Reading a nanobody interface on a Sordariaceae cupin protein

The target is a Cupin 2 conserved barrel domain-containing protein from Sordariaceae, and the binder is a nanobody of 121 residues. No laboratory measurements stand behind what follows; the structures and the binding effects are all computational predictions.

Target sequence: MNLNLCTPGNAPSGYAHSASWFQQRVGQVIPIGTNGSTLQVLNLQNTATATPLANDCQDLSVIVFEGTVEVILQDVPVFTLSRGGHWAVGVGKECKVRNPHKRSKAILYVVGTLVRGTAE
Starting binder sequence: QVQLVESGGGLVQAGGSLRLSCAASGYTSGIDIMGWFRQAPGKEREGVAAMDFSGDTPLYADSVKGRFTISRDKGKNTVYLQMDSLKPEDTATYYCAARTIYFNGLSIIHWGQGTQVTVSS

Computed backbone of the complex, before any changes:
Amino acid sequence: MNLNLCTPGNAPSGYAHSASWFQQRVGQVIPIGTNGSTLQVLNLQNTATATPLANDCQDLSVIVFEGTVEVILQDVPVFTLSRGGHWAVGVGKECKVRNPHKRSKAILYVVGTLVRGTAE
Amino acid sequence: QVQLVESGGGLVQAGGSLRLSCAASGYTSGIDIMGWFRQAPGKEREGVAAMDFSGDTPLYADSVKGRFTISRDKGKNTVYLQMDSLKPEDTATYYCAARTIYFNGLSIIHWGQGTQVTVSS
Repeated sequence: MNLNLCTPGNAPSGYAHSASWFQQRVGQVIPIGTNGSTLQVLNLQNTATATPLANDCQDLSVIVFEGTVEVILQDVPVFTLSRGGHWAVGVGKECKVRNPHKRSKAILYVVGTLVRGTAE
Repeated sequence: QVQLVESGGGLVQAGGSLRLSCAASGYTSGIDIMGWFRQAPGKEREGVAAMDFSGDTPLYADSVKGRFTISRDKGKNTVYLQMDSLKPEDTATYYCAARTIYFNGLSIIHWGQGTQVTVSS
């Protein structure tokens, strides 16, 4: 067994939670599965500064729940997504996201899953 | 930004002891685990010991159990690796690492520059 910093003891039990439960816990990383999967709800206010998304332990799947975001790779905006749009950020990679709209929020659901090699 | 500074490496004869230190500075309130890794020339980096800060729970690689002890100063983000009964096989660059959980959900592993440990026969 290879010791690493991604394996300490966060295996969740299988709980069910409503959307309102998660919305009361914006920003918190919540275990959502028995395999080290997590969910974090992000509320992106209108900002000039892009927000980094990165995780050195997990692949991230990011879903736009509400609003619109620009996805930025290597300081270049590469696409714009609205509700139902999604993209992935591999472990050790980074993207940035920005809410381009001053009068509306953008809500993202960020699902993290352990990389297959680290879980084996 | 987290910065990690290792110290305490050096040259020692087999059977001897060394104590490594790693101090974290910058944004340290989000650190939830710190540990030590090592890499010998031509080999992959491997984990040696880690300290889970939630319960001060140490973890060790099998190759160092009983010989190495990880500890920390309570209330500080400084960890120590006491290395006893050193063997030539322990020769490597030793790196400190820390995992930080930020309020925005980033989970980032930060690395130090490394300190050399050489065990002569």

Residues are numbered sequentially along each chain. The modelled site on the target combines a loop near its start (M1 to T7, with L5 central), the strand from T51 to N55, and the loop residues D56 and C57, with Q40, L42, E94 and E120 nearby. In the starting binder, I33 in CDR1 and F37 in the framework lie against target L5, L59 in CDR2 meets target L3, and R99 in CDR3 hydrogen-bonds to the backbone of L5. Further along CDR3, L106 covers target P52, L53 and A54, while S107 and I109 pair with D56 through their backbones. This binder is the first baseline; a mutant replaces it only when predicted to bind better.

Can the S107G/I109T mutant out-bind the baseline? No, it is predicted to fall short. In the baseline, S107 touches target N55, and I109 packs against L5 and D56. The mutant's interface is not modelled with confidence, so its new contacts can't be read. A likely factor is that T109 is smaller and more polar than isoleucine beside greasy L5. The two mutations are not separated.

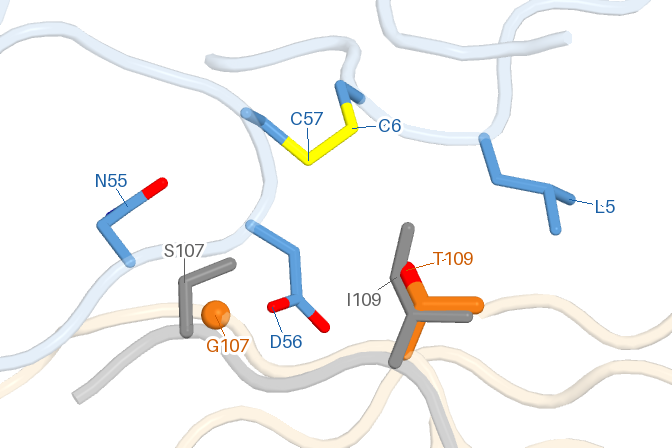
Close-up of S107G and I109T near target L5, N55 and D56, with the old side chains gray, the new ones orange and the target's residues blue. Here and below, any dashes link polar atoms that lie close in one sampled model; the discussion ignores those that don't recur across predictions.

If it isn't too much trouble, could you say whether F103G/L106P/I109F is likely to hurt the interaction with the target? Yes, it likely hurts it. F103 sits in CDR3 with only slight contact to target G27 and Q40, whereas L106 and I109 hold the P52–A54 stretch and L5. The model gives no reliable placement for the three replacements. Proline restricts the backbone, which may disturb a loop that relies on backbone pairing, though any of the three could be at fault.

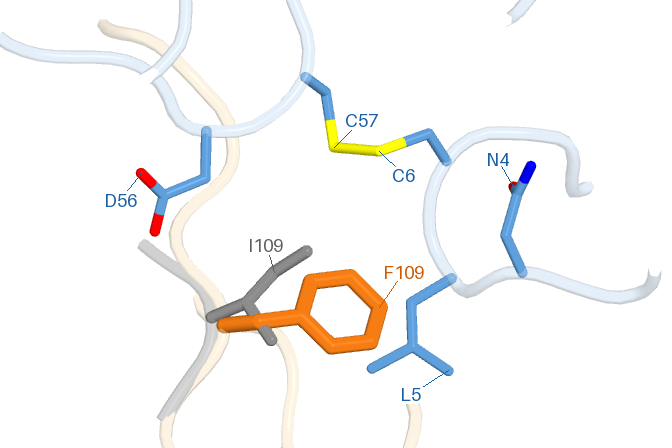
Close-up of I109F, laid onto the earlier design's pose, near target L5 and D56.

Suppose L106V/S107T were introduced into the binder. What would happen to its binding? It would likely improve, and by a large margin. V106 keeps its hold on target P52 but gives up L53 and A54. T107 still touches N55, now adds a side-chain hydrogen bond to it, and pairs through its backbone with both A54 and D56. Threonine's extra methyl group may suit this strand while its hydroxyl serves N55. Both mutations enter the baseline, with the credit shared.

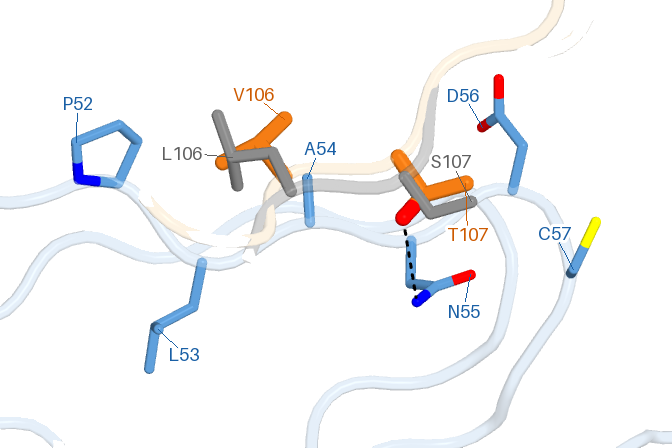
Close-up of L106V and S107T near target P52, A54, N55 and D56.

Is binding impaired by L59Y/I108H? Yes, it is predicted to be impaired. L59 in CDR2 only grazes target L3 and T7, and I108 in CDR3 only grazes D56. In the mutant, Y59 reaches P8 and G9, H108 hydrogen-bonds to D56, and I33 also picks up P8. On paper these are gains, so the contacts do not explain the loss.

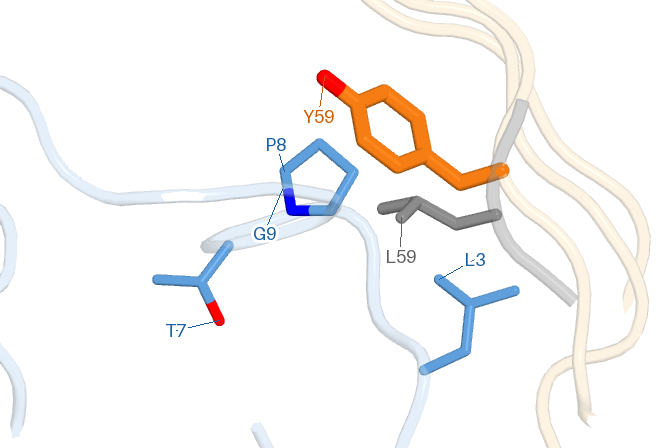
Close-up of L59Y near target L3, T7, P8 and G9.

Can the L59M/G105D/T107Y mutant out-bind the baseline? No, it is predicted to fall far short. G105 lies in CDR3, lightly touching target V29, Q40, A54 and N55, next to the V106–T107 stretch. None of the new side chains settles into a trustworthy position. Y107 is much bulkier than the threonine that fits against N55, which may crowd the strand, but the test doesn't single it out.

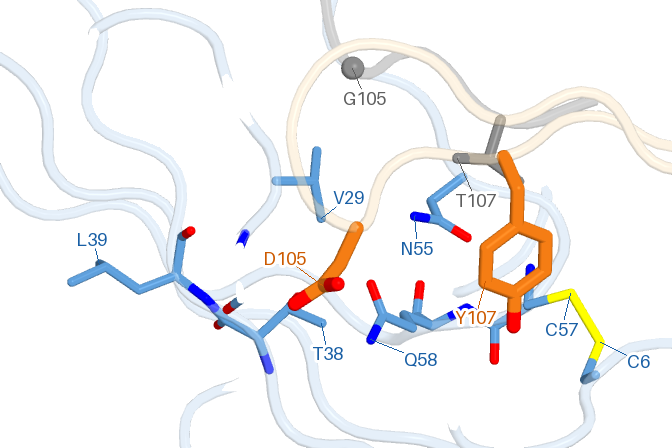
Close-up of G105D and T107Y, laid onto the earlier design's pose, near target V29, N55 and C57.

Would I33S/V106Y be likely to hurt the interaction with the target? Yes, severely, according to the prediction. I33 packs on target L5 and V106 on P52; neither contact can be confirmed in the mutant. S33 puts a small polar group where a greasy one met leucine, a plausible cause, though Y106 changes the other contact at the same time.

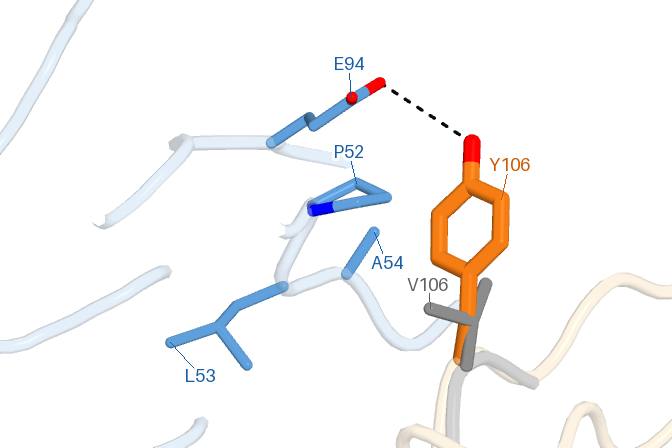
Close-up of V106Y near target P52, L53, A54 and E94.

Suppose G35I/A50Y were introduced. What would happen to binding? It would probably weaken greatly. G35 in CDR1 and A50 in CDR2 are small residues that lightly touch target L5, and A50 also touches L3. The mutant has no dependable interface model. Both mutations add considerable bulk, so crowding is a reasonable guess.

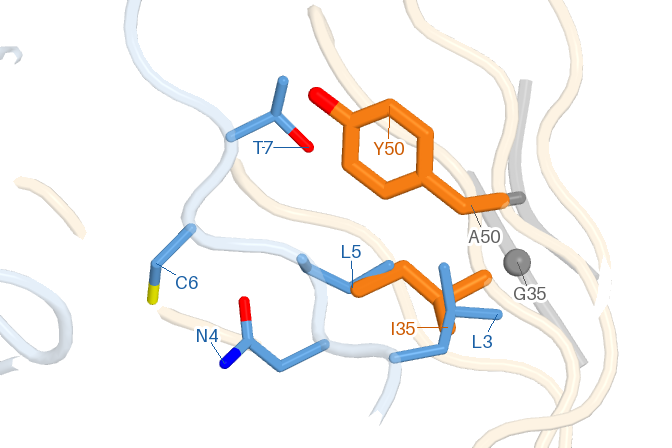
Close-up of G35I and A50Y, laid onto the earlier design's pose, near target L3 and L5.

Is binding impaired by I33V/R99D? Yes, heavily, by prediction. The baseline's R99 packs on target L5 and hydrogen-bonds to its backbone, with I33 packing on the same leucine. The mutant's contacts there cannot be resolved. I33V is a mild change, while R99D swaps a positive charge for a negative one beside a greasy residue; the second looks the likelier culprit, but that is not proven.

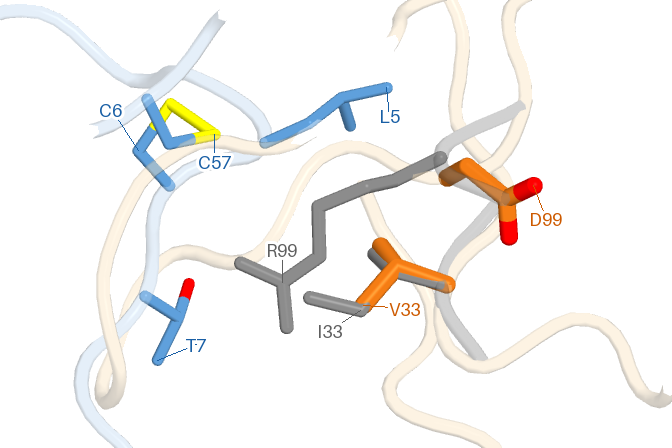
Close-up of I33V and R99D, laid onto the earlier design's pose, near target L5, C6 and C57.

Can the R99Y/G105L mutant out-bind the baseline? No, it is expected to do far worse. R99 again loses its defined bond to target L5, and G105 its light contacts around Q40 and A54, with nothing reliably modelled in their place. L105 brings a bulky greasy side chain to a spot held by glycine, which may not fit; Y99 could equally be responsible.

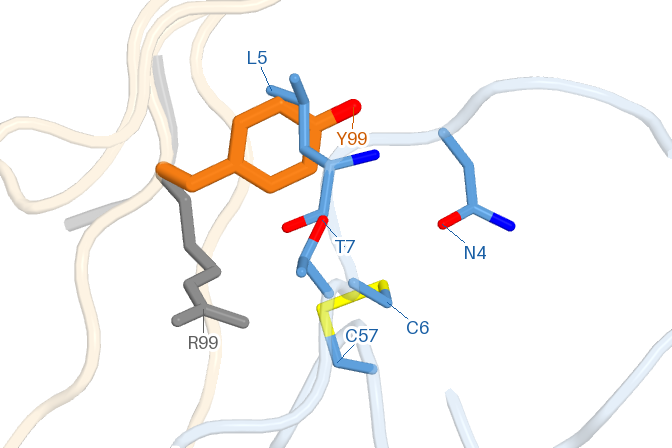
Close-up of R99Y, laid onto the earlier design's pose, near target N4, L5 and C57.

Is A97G/V106K/I108M likely to hurt the interaction? Yes, it likely hurts it badly. A97 in CDR3 brushes target L5, V106 packs on P52, and I108 grazes D56. The mutant's pose is too uncertain to show what replaces them. K106 sets a charge against greasy proline, a probable handicap, but three mutations arrive together.

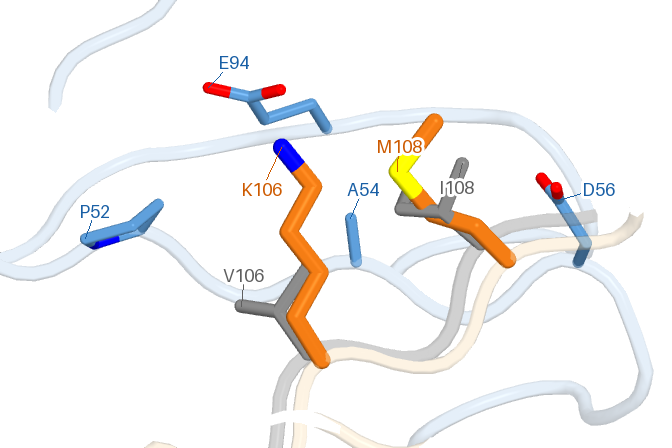
Close-up of V106K and I108M near target P52, D56 and E94.

Suppose G55R/G105T/I108R were introduced. What would happen to binding? It would likely improve. R55 in CDR2, like G55 before it, has no steady target contact. T105 now packs on target L42, T51 and L53, and bonds to the backbones of P52 and A54. R108 forms salt bridges with D56 and E94, opposite charges that plausibly help. Nearby, F103 packs on P52, N104 bonds to G27's backbone, and W111 in the framework meets E120. All three mutations join the baseline, though their shares of the gain are unknown.

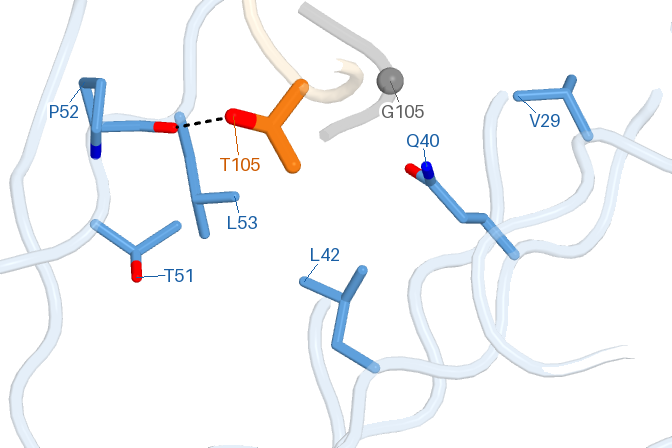
Close-up of G105T near target Q40, L42, T51, P52 and L53.

Is binding impaired by I33A/T105W/R108N? Yes, it is predicted to be strongly impaired. These positions supply the packing on target L5, the contacts around L42 to L53, and the salt bridges to D56 and E94. No replacement is placed with confidence. W105 is far larger than threonine and may not fit, but the other two mutations also remove favorable chemistry.

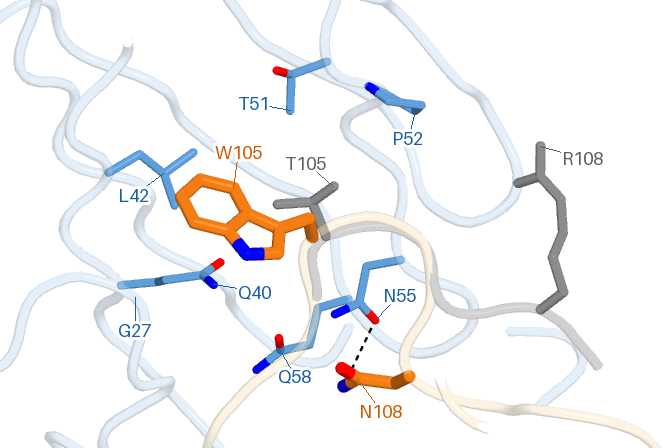
Close-up of T105W and R108N near target Q40, L42, P52 and N55.

Can the R99T/T100V mutant out-bind the baseline? Yes, it is predicted to. T99 keeps the side-chain hydrogen bond to target L5's backbone but drops R99's packing; residue 100 has no steady target contact before or after. W111 now packs on L5, while F37 loses N4 and T105 loses its backbone bond to A54. A small polar side chain may be enough at position 99, though the mixed contacts don't fully explain the gain. Both mutations are carried forward.

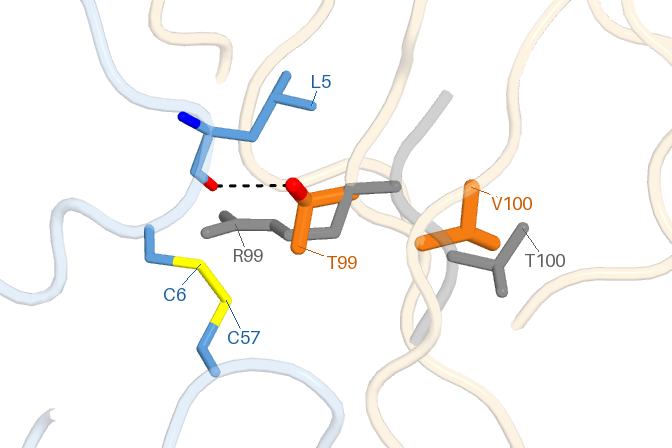
Close-up of R99T and T100V near target L5, C6 and C57.

Is V106T/I109Y likely to hurt the interaction with the target? Yes, and by a wide margin, the prediction says. Yet T106 bonds to P52's backbone and packs on A54, and Y109 touches target L5, C6, D56 and A119 while keeping its backbone bond to D56. A97 and W111 let go of L5. Those losses seem too modest to explain the size of the drop.

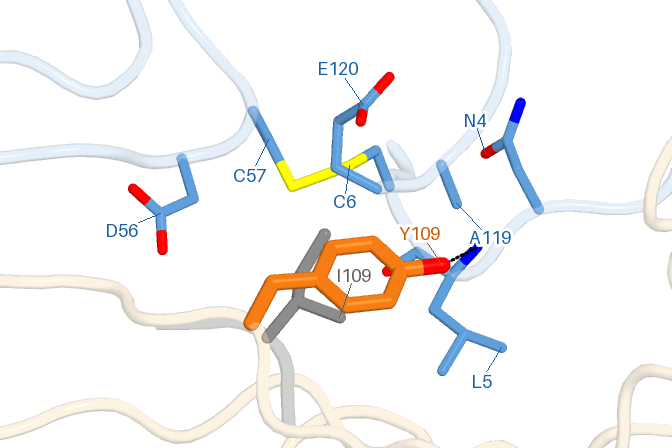
Close-up of I109Y near target L5, C6, D56 and A119.

Suppose A97G/T99S/R108N were introduced. What would happen to binding? It would probably weaken greatly. In the baseline, A97 packs on target L5, T99 bonds to L5's backbone, and R108 pairs with D56 and E94. The mutant's interface is left unresolved. N108 has no charge to offer those two acids, a likely cost, although the other mutations may contribute.

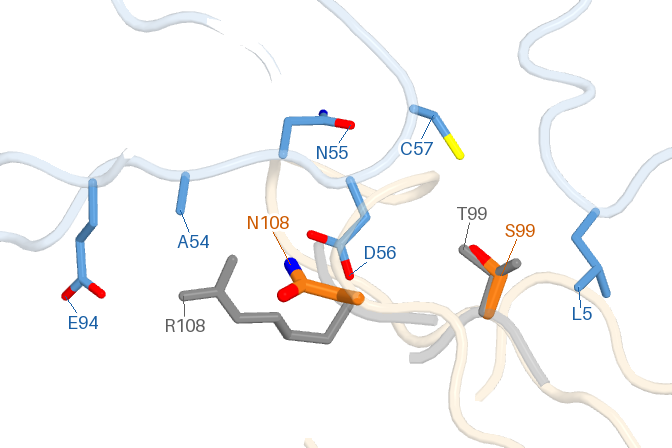
Close-up of T99S and R108N, laid onto the earlier design's pose, near target L5, D56 and E94.

The best design is therefore the baseline carrying G55R, R99T, T100V, G105T, L106V, S107T and I108R, predicted to bind far better than the starting binder.

Final binder sequence: QVQLVESGGGLVQAGGSLRLSCAASGYTSGIDIMGWFRQAPGKEREGVAAMDFSRDTPLYADSVKGRFTISRDKGKNTVYLQMDSLKPEDTATYYCAATVIYFNTVTRIHWGQGTQVTVSS

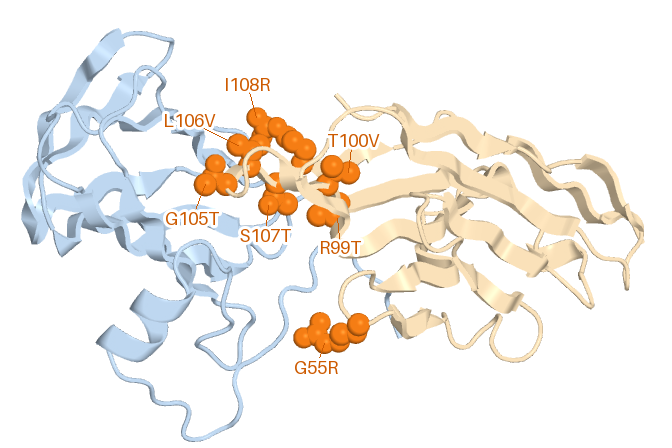
The whole final complex, with the target pale blue, the binder pale orange and the side chains that differ from the start shown as orange spheres.

What does this target want from a binder? The predictions favor a greasy cluster around target L5: isoleucine at 33 and 109, with A97, F37 and W111 alongside. Every replacement tried at 33, 97 or 109 loses, though always in company. At 99, threonine's small polar side chain does well, while aspartate, tyrosine and serine appear only in losing combinations. Along the P52–D56 stretch, the predictions favor threonine at 105 and 107 and valine at 106; large side chains at any of the three, or a charge at 105 or 106, are best avoided. At 108, arginine suits acidic D56 and E94, and both mutants that give it up for asparagine fare far worse. Bulk at 35 and 50 also looks unwise. Finally, extra contacts alone do not guarantee a better prediction, as L59Y/I108H and V106T/I109Y show.